# Mutating a nanobody against a DUF3806 domain-containing protein

The target was a DUF3806 domain-containing protein.

Target sequence: MPLFRRTPRPTDGSVVPTPHGPAGAEHVDAEPVLASLNAAELVWTAQQRALVEELCDGSLDAQAVGDLFDRVQATWRATDDRPDPEPLVNAFGVALGDLLVQRVPGLAWASRTDGSGTQLVLTHPTGGLLLFPITAVGDEWGAAPERWFVATVHRSAGTALATLAAGQPEAGTPAGTEAPPA

Starting nanobody: EVQLVESGGGVVQPGGSLRLSCAASGFIIFLSDLYWYRQAAGIERELIASINIDGDKDYVKSVKGRFTISRDNSENTMYLQMNSLRAEDTGLYYCAKSRGNKEMPADFGPPDHVYWGQGTLVTVSS

This is the structural model for those sequences.
Amino acid sequence: MPLFRRTPRPTDGSVVPTPHGPAGAEHVDAEPVLASLNAAELVWTAQQRALVEELCDGSLDAQAVGDLFDRVQATWRATDDRPDPEPLVNAFGVALGDLLVQRVPGLAWASRTDGSGTQLVLTHPTGGLLLFPITAVGDEWGAAPERWFVATVHRSAGTALATLAAGQPEAGTPAGTEAPPA
Amino acid sequence: EVQLVESGGGVVQPGGSLRLSCAASGFIIFLSDLYWYRQAAGIERELIASINIDGDKDYVKSVKGRFTISRDNSENTMYLQMNSLRAEDTGLYYCAKSRGNKEMPADFGPPDHVYWGQGTLVTVSS
């Protein structure tokens, strides 16, 4: 079982918001908790990292991983018996996160726990940055245009850096705001 | 760690069929170029079939039309379906993966560039 999933999915793609209120029983709408990765999360993340790094031997960079992503997604779309994309999404999601960590000083993996469960995210010590690289890959899987992965590395890193530069006096803004494309 | 484990070898009559399996761990077969080799006694290993990351399959002439390479991505397993077996198909069958995203060399290359399974023996005898 994967260490983490994007928010729980209904069987047929519908999303039903969880009720919130004092009569709602045990479901607590608690503030998210961020923590360093625990031992299991570190092992899981290292396993995902190794899957892509091995394939990009000596050329592990945004372009090399992005070319691999485009090629794998194209093959996945063309295959009659398409595999479950979750292992692919996890591998490329960790790769995306790692490439962002390389580009944005201080950005680090963290575990984010709320009432829905635990997600692996990227965060910055000054606050104001919260990125979901695994979810980003999952949301685009199968429909990502050519060069989407490499463009996302550059766009998200650029937005994060701009947020950090501007947000010191004004609190940071999460990545995904109007960054120029790479 | 990368591991490849072959199974499905055995003794079969000429004209018979076998399906070899190559169970993979430590990598995703859908992300990999994969290969079947065979080795008869006293001969160097020869490449007989491949499937690449794009899904393209290739075969040497001696097996084309008789052998089919495939993947079951849900089981992370590659297969070699061998039909119309002949005595000259007798040998030790290996699955292989190149290190990184490199194509397999025409020869075996340095050992640190290829991951091999342990092999499964196929004997075709009357």
């Amino acid at each position: 079982m994967p260490l983490f999933r994007r928010t729980p999915r209904p069987t047929d793609g519908s999303v039903v918001p969880t009720p919130h209120g004092p009569a709602g029983a045990e479901h607590v709408d608690a503030e998210p908790v961020l923590a360093s990765l625990n031992a299991a999360e570190l092992v899981w993340t290292a396993q995902q990292r190794a899957l892509v790094e091995e394939l990009c031997d000596g050329s592990l960079d945004a372009q090399a991983v992005g070319d691999l992503f485009d090629r794998v997604q194209a093959t996945w779309r063309a295959t009659d018996d398409r595999p479950d994309p979750e292992p692919l999404v996890n591998a490329f999601g960790v790769a995306l996160g790692d490439l962002l960590v390389q580009r944005v000083p201080g950005l680090a993996w963290a575990s984010r726990t709320d009432g829905s469960g635990t997600q692996l995210v990227l965060t910055h010590p000054t606050g104001g940055l919260l990125l979901f690289p695994i979810t980003a890959v999952g949301d685009e899987w199968g429909a990502a245009p050519e060069r989407w992965f490499v463009a996302t590395v550059h766009r998200s890193a650029g937005t994060a850096l701009a947020t950090l530069a501007a947000g010191q006096p004004e609190a940071g803004t999460p990545a995904g705001t109007e960054a120029p494309p790479a | 760690e990368v591991q490849l484990v072959e199974s499905g070898g055995g003794v079969v009559q000429p004209g018979g069929s076998l399906r070899l399996s190559c169970a993979a761990s430590g990598f995703i077969i859908f992300l990999s170029d994969l290969y079947w080799y065979r080795q008869a006694a006293g001969i160097e290993r020869e490449l007989i079939a491949s499937i690449n990351i794009d899904g393209d399959k290739d075969y040497v002439k001696s097996v084309k039309g008789r052998f089919t390479i495939s993947r079951d991505n849900s089981e992370n397993t590659m297969y070699l379906q061998m039909n119309s077996l002949r005595a000259e198909d007798t040998g030790l069958y290996y699955c292989a993966k190149s290190r990184g995203n490199k194509e397999m060399p025409a020869d075996f290359g340095p050992p640190d560039h290829v991951y091999w399974g342990q092999g499964t023996l196929v004997t075709v005898s009357s």

No experiments stand behind these structures or binding outcomes; all are predictions.

## Trial 1: I to F at position 28

The first mutation replaced I28 in the binder's CDR1 (numbering is sequential along each chain). The starting design had no reliable pose, so this residue's contacts were unknown. With phenylalanine there, predicted affinity rose sharply, and the variant became the parent, the design on which further mutations were built.

F28 packed against target L51, L55, P87 and L88. The larger ring probably filled this hydrophobic patch better than isoleucine could.

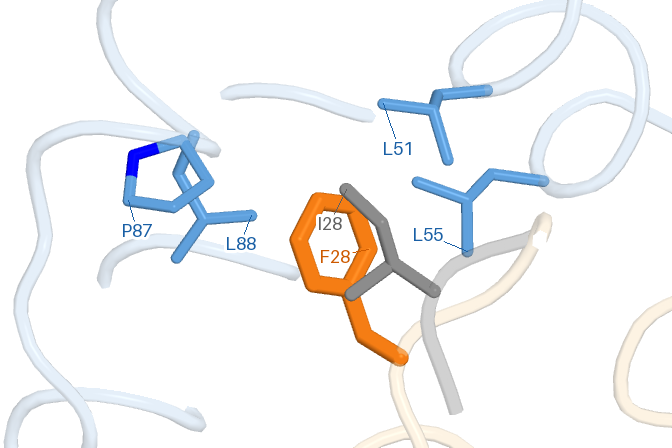
I to F at position 28, with the old side chain gray, the new one orange, and target L51, L55, P87 and L88 blue. Here and below, any dashes link polar atoms that lie close in one sampled model; the text follows the consensus of the predictions, so the two can differ.

## Trial 2: F to V at position 28, G to D at position 100

Binder F28 sat on that leucine-rich patch, while the backbone of G100 in CDR3 hydrogen-bonded to target E54. The double variant was predicted to engage the target far less strongly than the parent and was dropped.

No dependable pose remained. Valine may have underfilled the patch, and aspartate may have repelled E54, but the trial did not separate these effects.

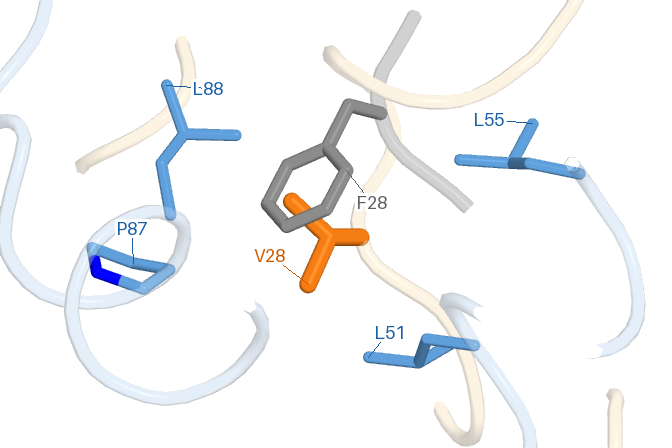
F to V at position 28, with target L51, L55, P87 and L88.

## Trial 3: F to W at position 30, R to K at position 99

F30 in CDR1 rested on target T75, W76, P83 and L88, and R99 in CDR3 grazed target E54. The takeaway for this pair was that predicted binding deteriorated badly, so the parent stayed.

The variant could not be placed with confidence. Since lysine kept the charge at a marginal contact, the bulkier tryptophan was the likelier cause.

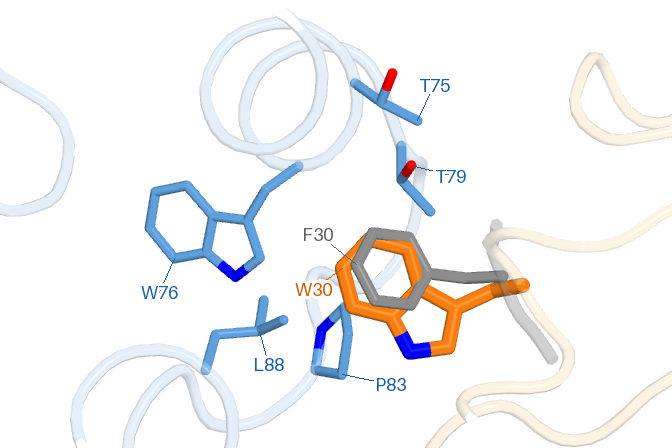
F to W at position 30, with target T75, W76, T79, P83 and L88.

## Trial 4: N to F at position 52, K to S at position 102

N52 in CDR2 had no consistent target contact, whereas K102 in CDR3 formed a salt bridge with target D57. The model said these mutations greatly weakened the interface, and neither was kept.

No clear binding mode emerged. Serine could not replace the salt bridge, though the new ring at position 52 might also have contributed.

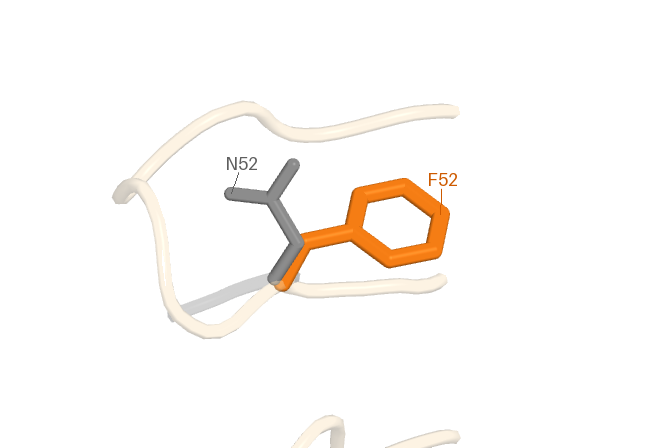
N to F at position 52, laid onto the parent's pose, with no target residue close enough to draw.

## Trial 5: F to H at position 30, I to L at position 53

Binder F30 occupied the patch around target W76, and I53 in CDR2 just brushed target T75. With both replaced, expected affinity fell steeply, and the parent was retained.

The pose became uncertain. Histidine was plausibly too polar for that largely hydrophobic surface, although an effect of the leucine could not be excluded.

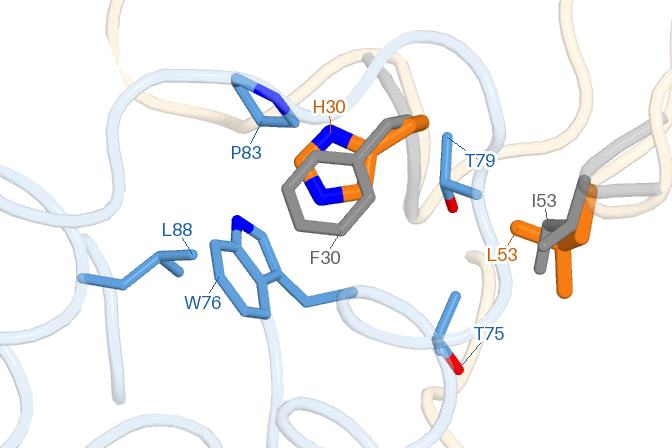
F to H at position 30 and I to L at position 53, laid onto the parent's pose, with target T75, W76, P83 and L88.

## Trial 6: R to K at position 99

This time binder R99, with its glancing contact to target E54, was changed alone. The lysine variant was predicted to engage about as strongly as the parent and was not adopted.

K99 touched E54 just as lightly. Either positive side chain seemed acceptable, which pointed to tryptophan as the problem in trial 3.

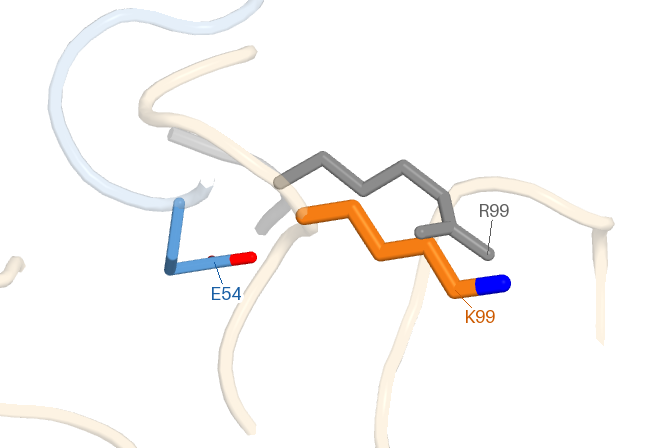
R to K at position 99, with target E54.

## Trial 7: F to Y at position 28

This mutation added a hydroxyl to the binder ring lying against target L51, L55, P87 and L88. The takeaway was a large drop in predicted binding, so F28 stayed.

No convincing pose was found. Burying a hydroxyl without a hydrogen-bond partner is costly, and these nonpolar side chains probably offered nothing in return.

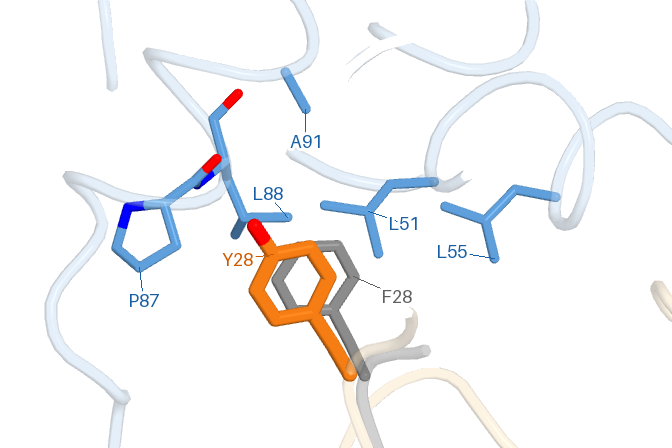
F to Y at position 28, with target L51, L55, P87, L88 and A91.

## Trial 8: G to V at position 100

Binder G100 reached target E54 through a backbone hydrogen bond. The model said valine left the interface about as strong as before, and the parent was unchanged.

V100 only skimmed target E54 and L55, without that hydrogen bond, and binder F28 lost its packing on L55. The bond was apparently dispensable, which suggested that any harm from aspartate in trial 2 had another source, such as charge.

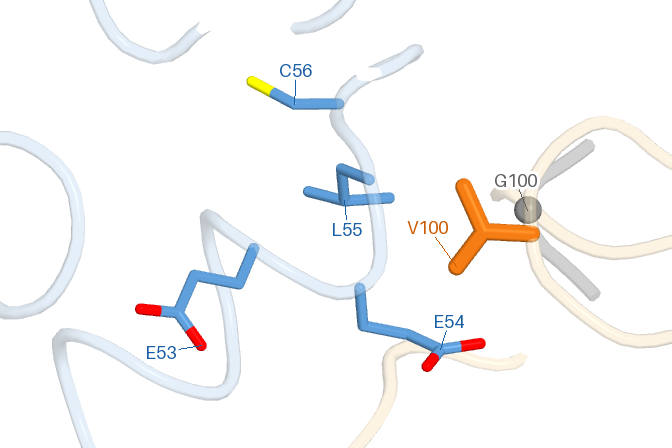
G to V at position 100, with target E53, E54, L55 and C56.

## Trial 9: L to N at position 31

L31 in CDR1 nestled against target L55, V72 and T75. With asparagine in its place, predicted affinity decreased sharply, and the mutation was discarded.

The binder no longer had a well-defined pose. Asparagine is close to leucine in size but polar, so lost hydrophobic contact was the likely explanation.

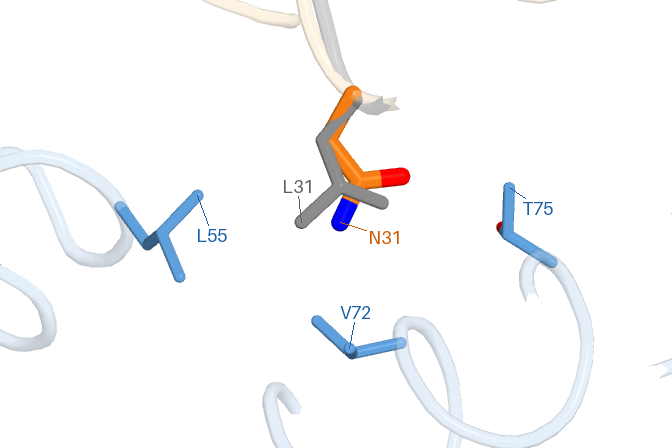
L to N at position 31, laid onto the parent's pose, with target L55, V72 and T75.

## Trial 10: K to Y at position 97, K to W at position 102

Both CDR3 lysines formed salt bridges: K97 with target E54, which it also packed against, and K102 with target D57. The aromatic variant was predicted to engage far less strongly than the parent and was set aside.

It gave no trustworthy pose. Losing both charge pairs at this acidic edge probably hurt, though the added bulk could also have mattered.

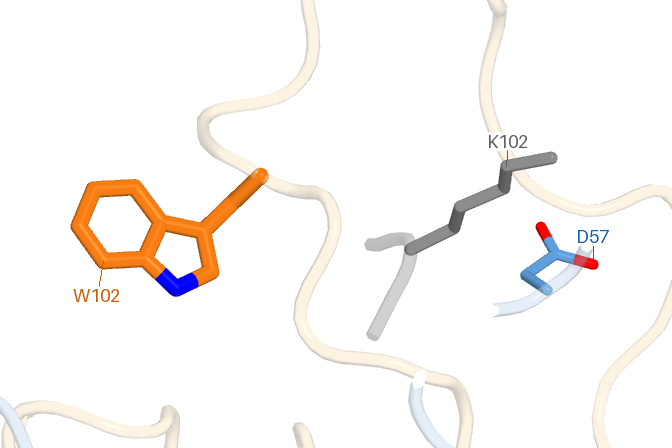
K to W at position 102, laid onto the parent's pose, with target D57.

## Trial 11: Y to N at position 115

Y115 in CDR3 leaned on target E54 and hydrogen-bonded to it. The takeaway here was that predicted binding held roughly steady, and the parent was kept.

N115 made no lasting target contact, and binder G100 also lost its bond to E54. These hydrogen bonds seemed to contribute little, perhaps because water could replace them.

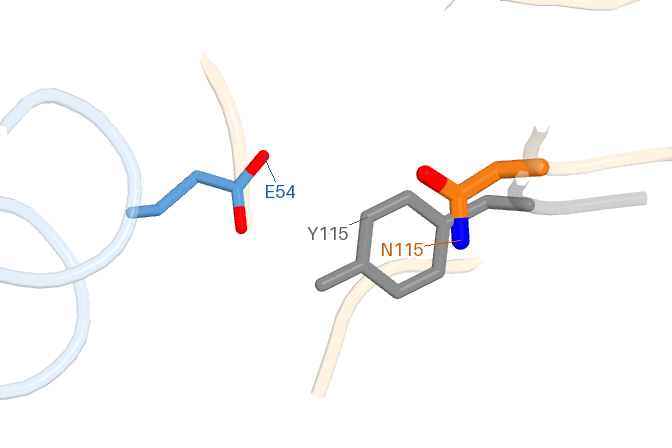
Y to N at position 115, with target E54.

## Trial 12: F to V at position 30

Binder F30, which contacted target T75, W76, P83 and L88, was now mutated alone. The model said valine severely weakened the interface, so phenylalanine remained.

The complex could not be modelled reliably. Valine was hydrophobic but probably too short to span the patch. Together with the tryptophan and histidine variants, this suggested that both size and polarity mattered.

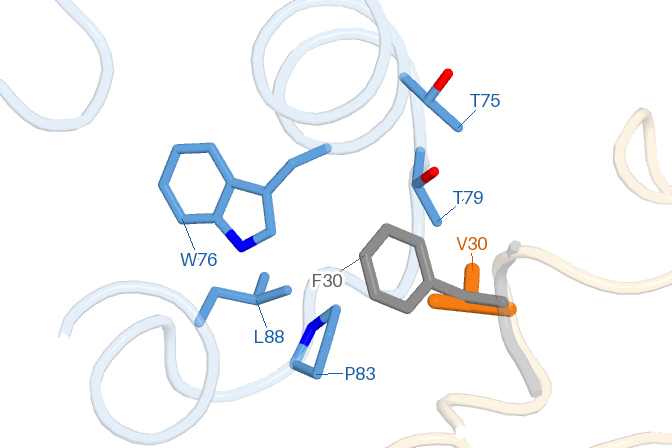
F to V at position 30, laid onto the parent's pose, with target T75, W76, P83 and L88.

## Trial 13: R to K at position 99, N to F at position 101

In CDR3, R99 lightly touched target E54, and N101 hardly reached target L55. With these two mutations, predicted affinity increased, and the variant became the new parent.

K99 still only grazed E54. F101 packed against target L55, L68, R71 and V72, and its backbone hydrogen-bonded to R71 and to the backbone of L55. Binder Y115 lost its hydrogen bond to E54. Since the lysine alone had been neutral, the gain probably came from F101 covering more hydrophobic surface.

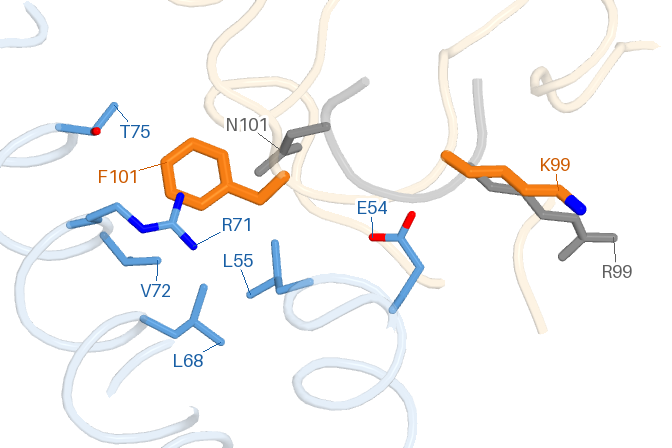
N to F at position 101 and R to K at position 99, with target E54, L55, L68, R71 and V72.

## Trial 14: P to E at position 111, V to L at position 114

Neither of these CDR3 residues had a persistent target contact. The variant was predicted to engage about as strongly as the new parent and was not carried forward.

E111 and L114 likewise stayed off the interface, which probably explained the tolerance.

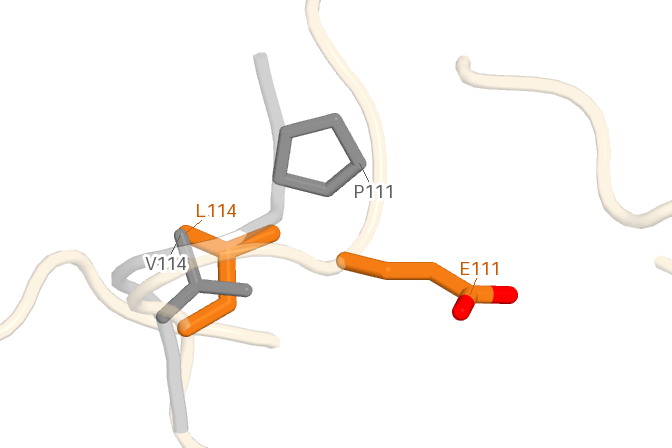
P to E at position 111 and V to L at position 114, with no target residue close enough to draw.

## Trial 15: N to F at position 52

Binder N52, still without a regular target contact, was now changed by itself. The takeaway was that predicted binding deteriorated greatly, and the parent stood.

F52 made no stable contact either, but the pose shifted. Binder framework residue N73 lost its packing on target P83, and binder F101 lost its backbone bond to target L55. Direct contacts did not explain the shift; N52 may have supported the loop conformation. The loss in trial 4 therefore could not be pinned on K102.

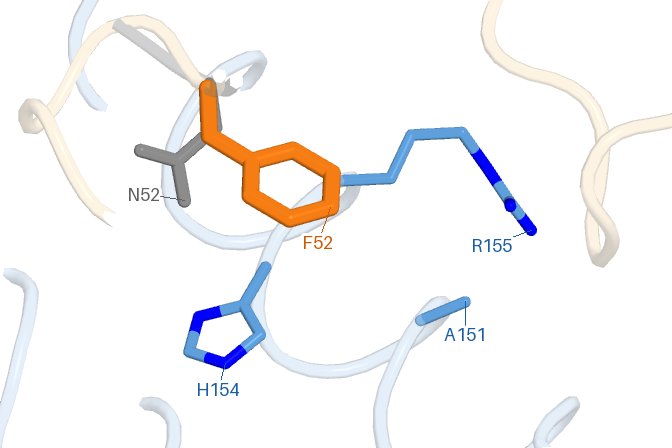
N to F at position 52, with the parent laid onto the new pose and target A151, H154 and R155 shown.

## The final design

The best design came from trial 13 and was predicted to bind far better than the start, with moderate confidence in its interface. It carried I to F at position 28, R to K at position 99 and N to F at position 101.

Final nanobody: EVQLVESGGGVVQPGGSLRLSCAASGFFIFLSDLYWYRQAAGIERELIASINIDGDKDYVKSVKGRFTISRDNSENTMYLQMNSLRAEDTGLYYCAKSKGFKEMPADFGPPDHVYWGQGTLVTVSS

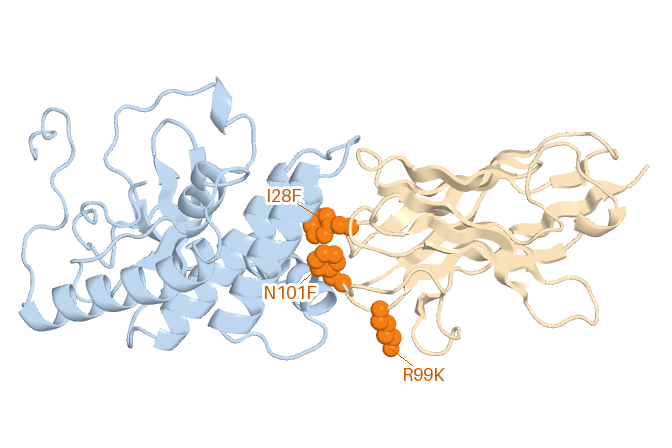
The final complex, with the target pale blue, the binder pale orange and the mutated side chains as orange spheres.

## What this target wants from a binder

The predictions favored hydrophobic side chains fitted to the target's helices: binder F28 on L51, L55, P87 and L88, F30 around W76, L31 against L55, V72 and T75, and F101 reaching toward L68 and R71.

At the acidic edge, they were consistent with keeping binder K97 opposite target E54, although it was never tested alone. The case for binder K102 was weaker, as its salt bridge was not among the final contacts. Binder positions 99, 100, 111, 114 and 115 each tolerated a substitution.

The predictions argued against shrinking the ring at position 30, adding a hydroxyl at 28, making 31 polar or placing phenylalanine at 52. Less certainly, because they came in pairs, valine at 28, aspartate at 100, tryptophan or histidine at 30, and aromatics at 97 and 102 were also changes to avoid.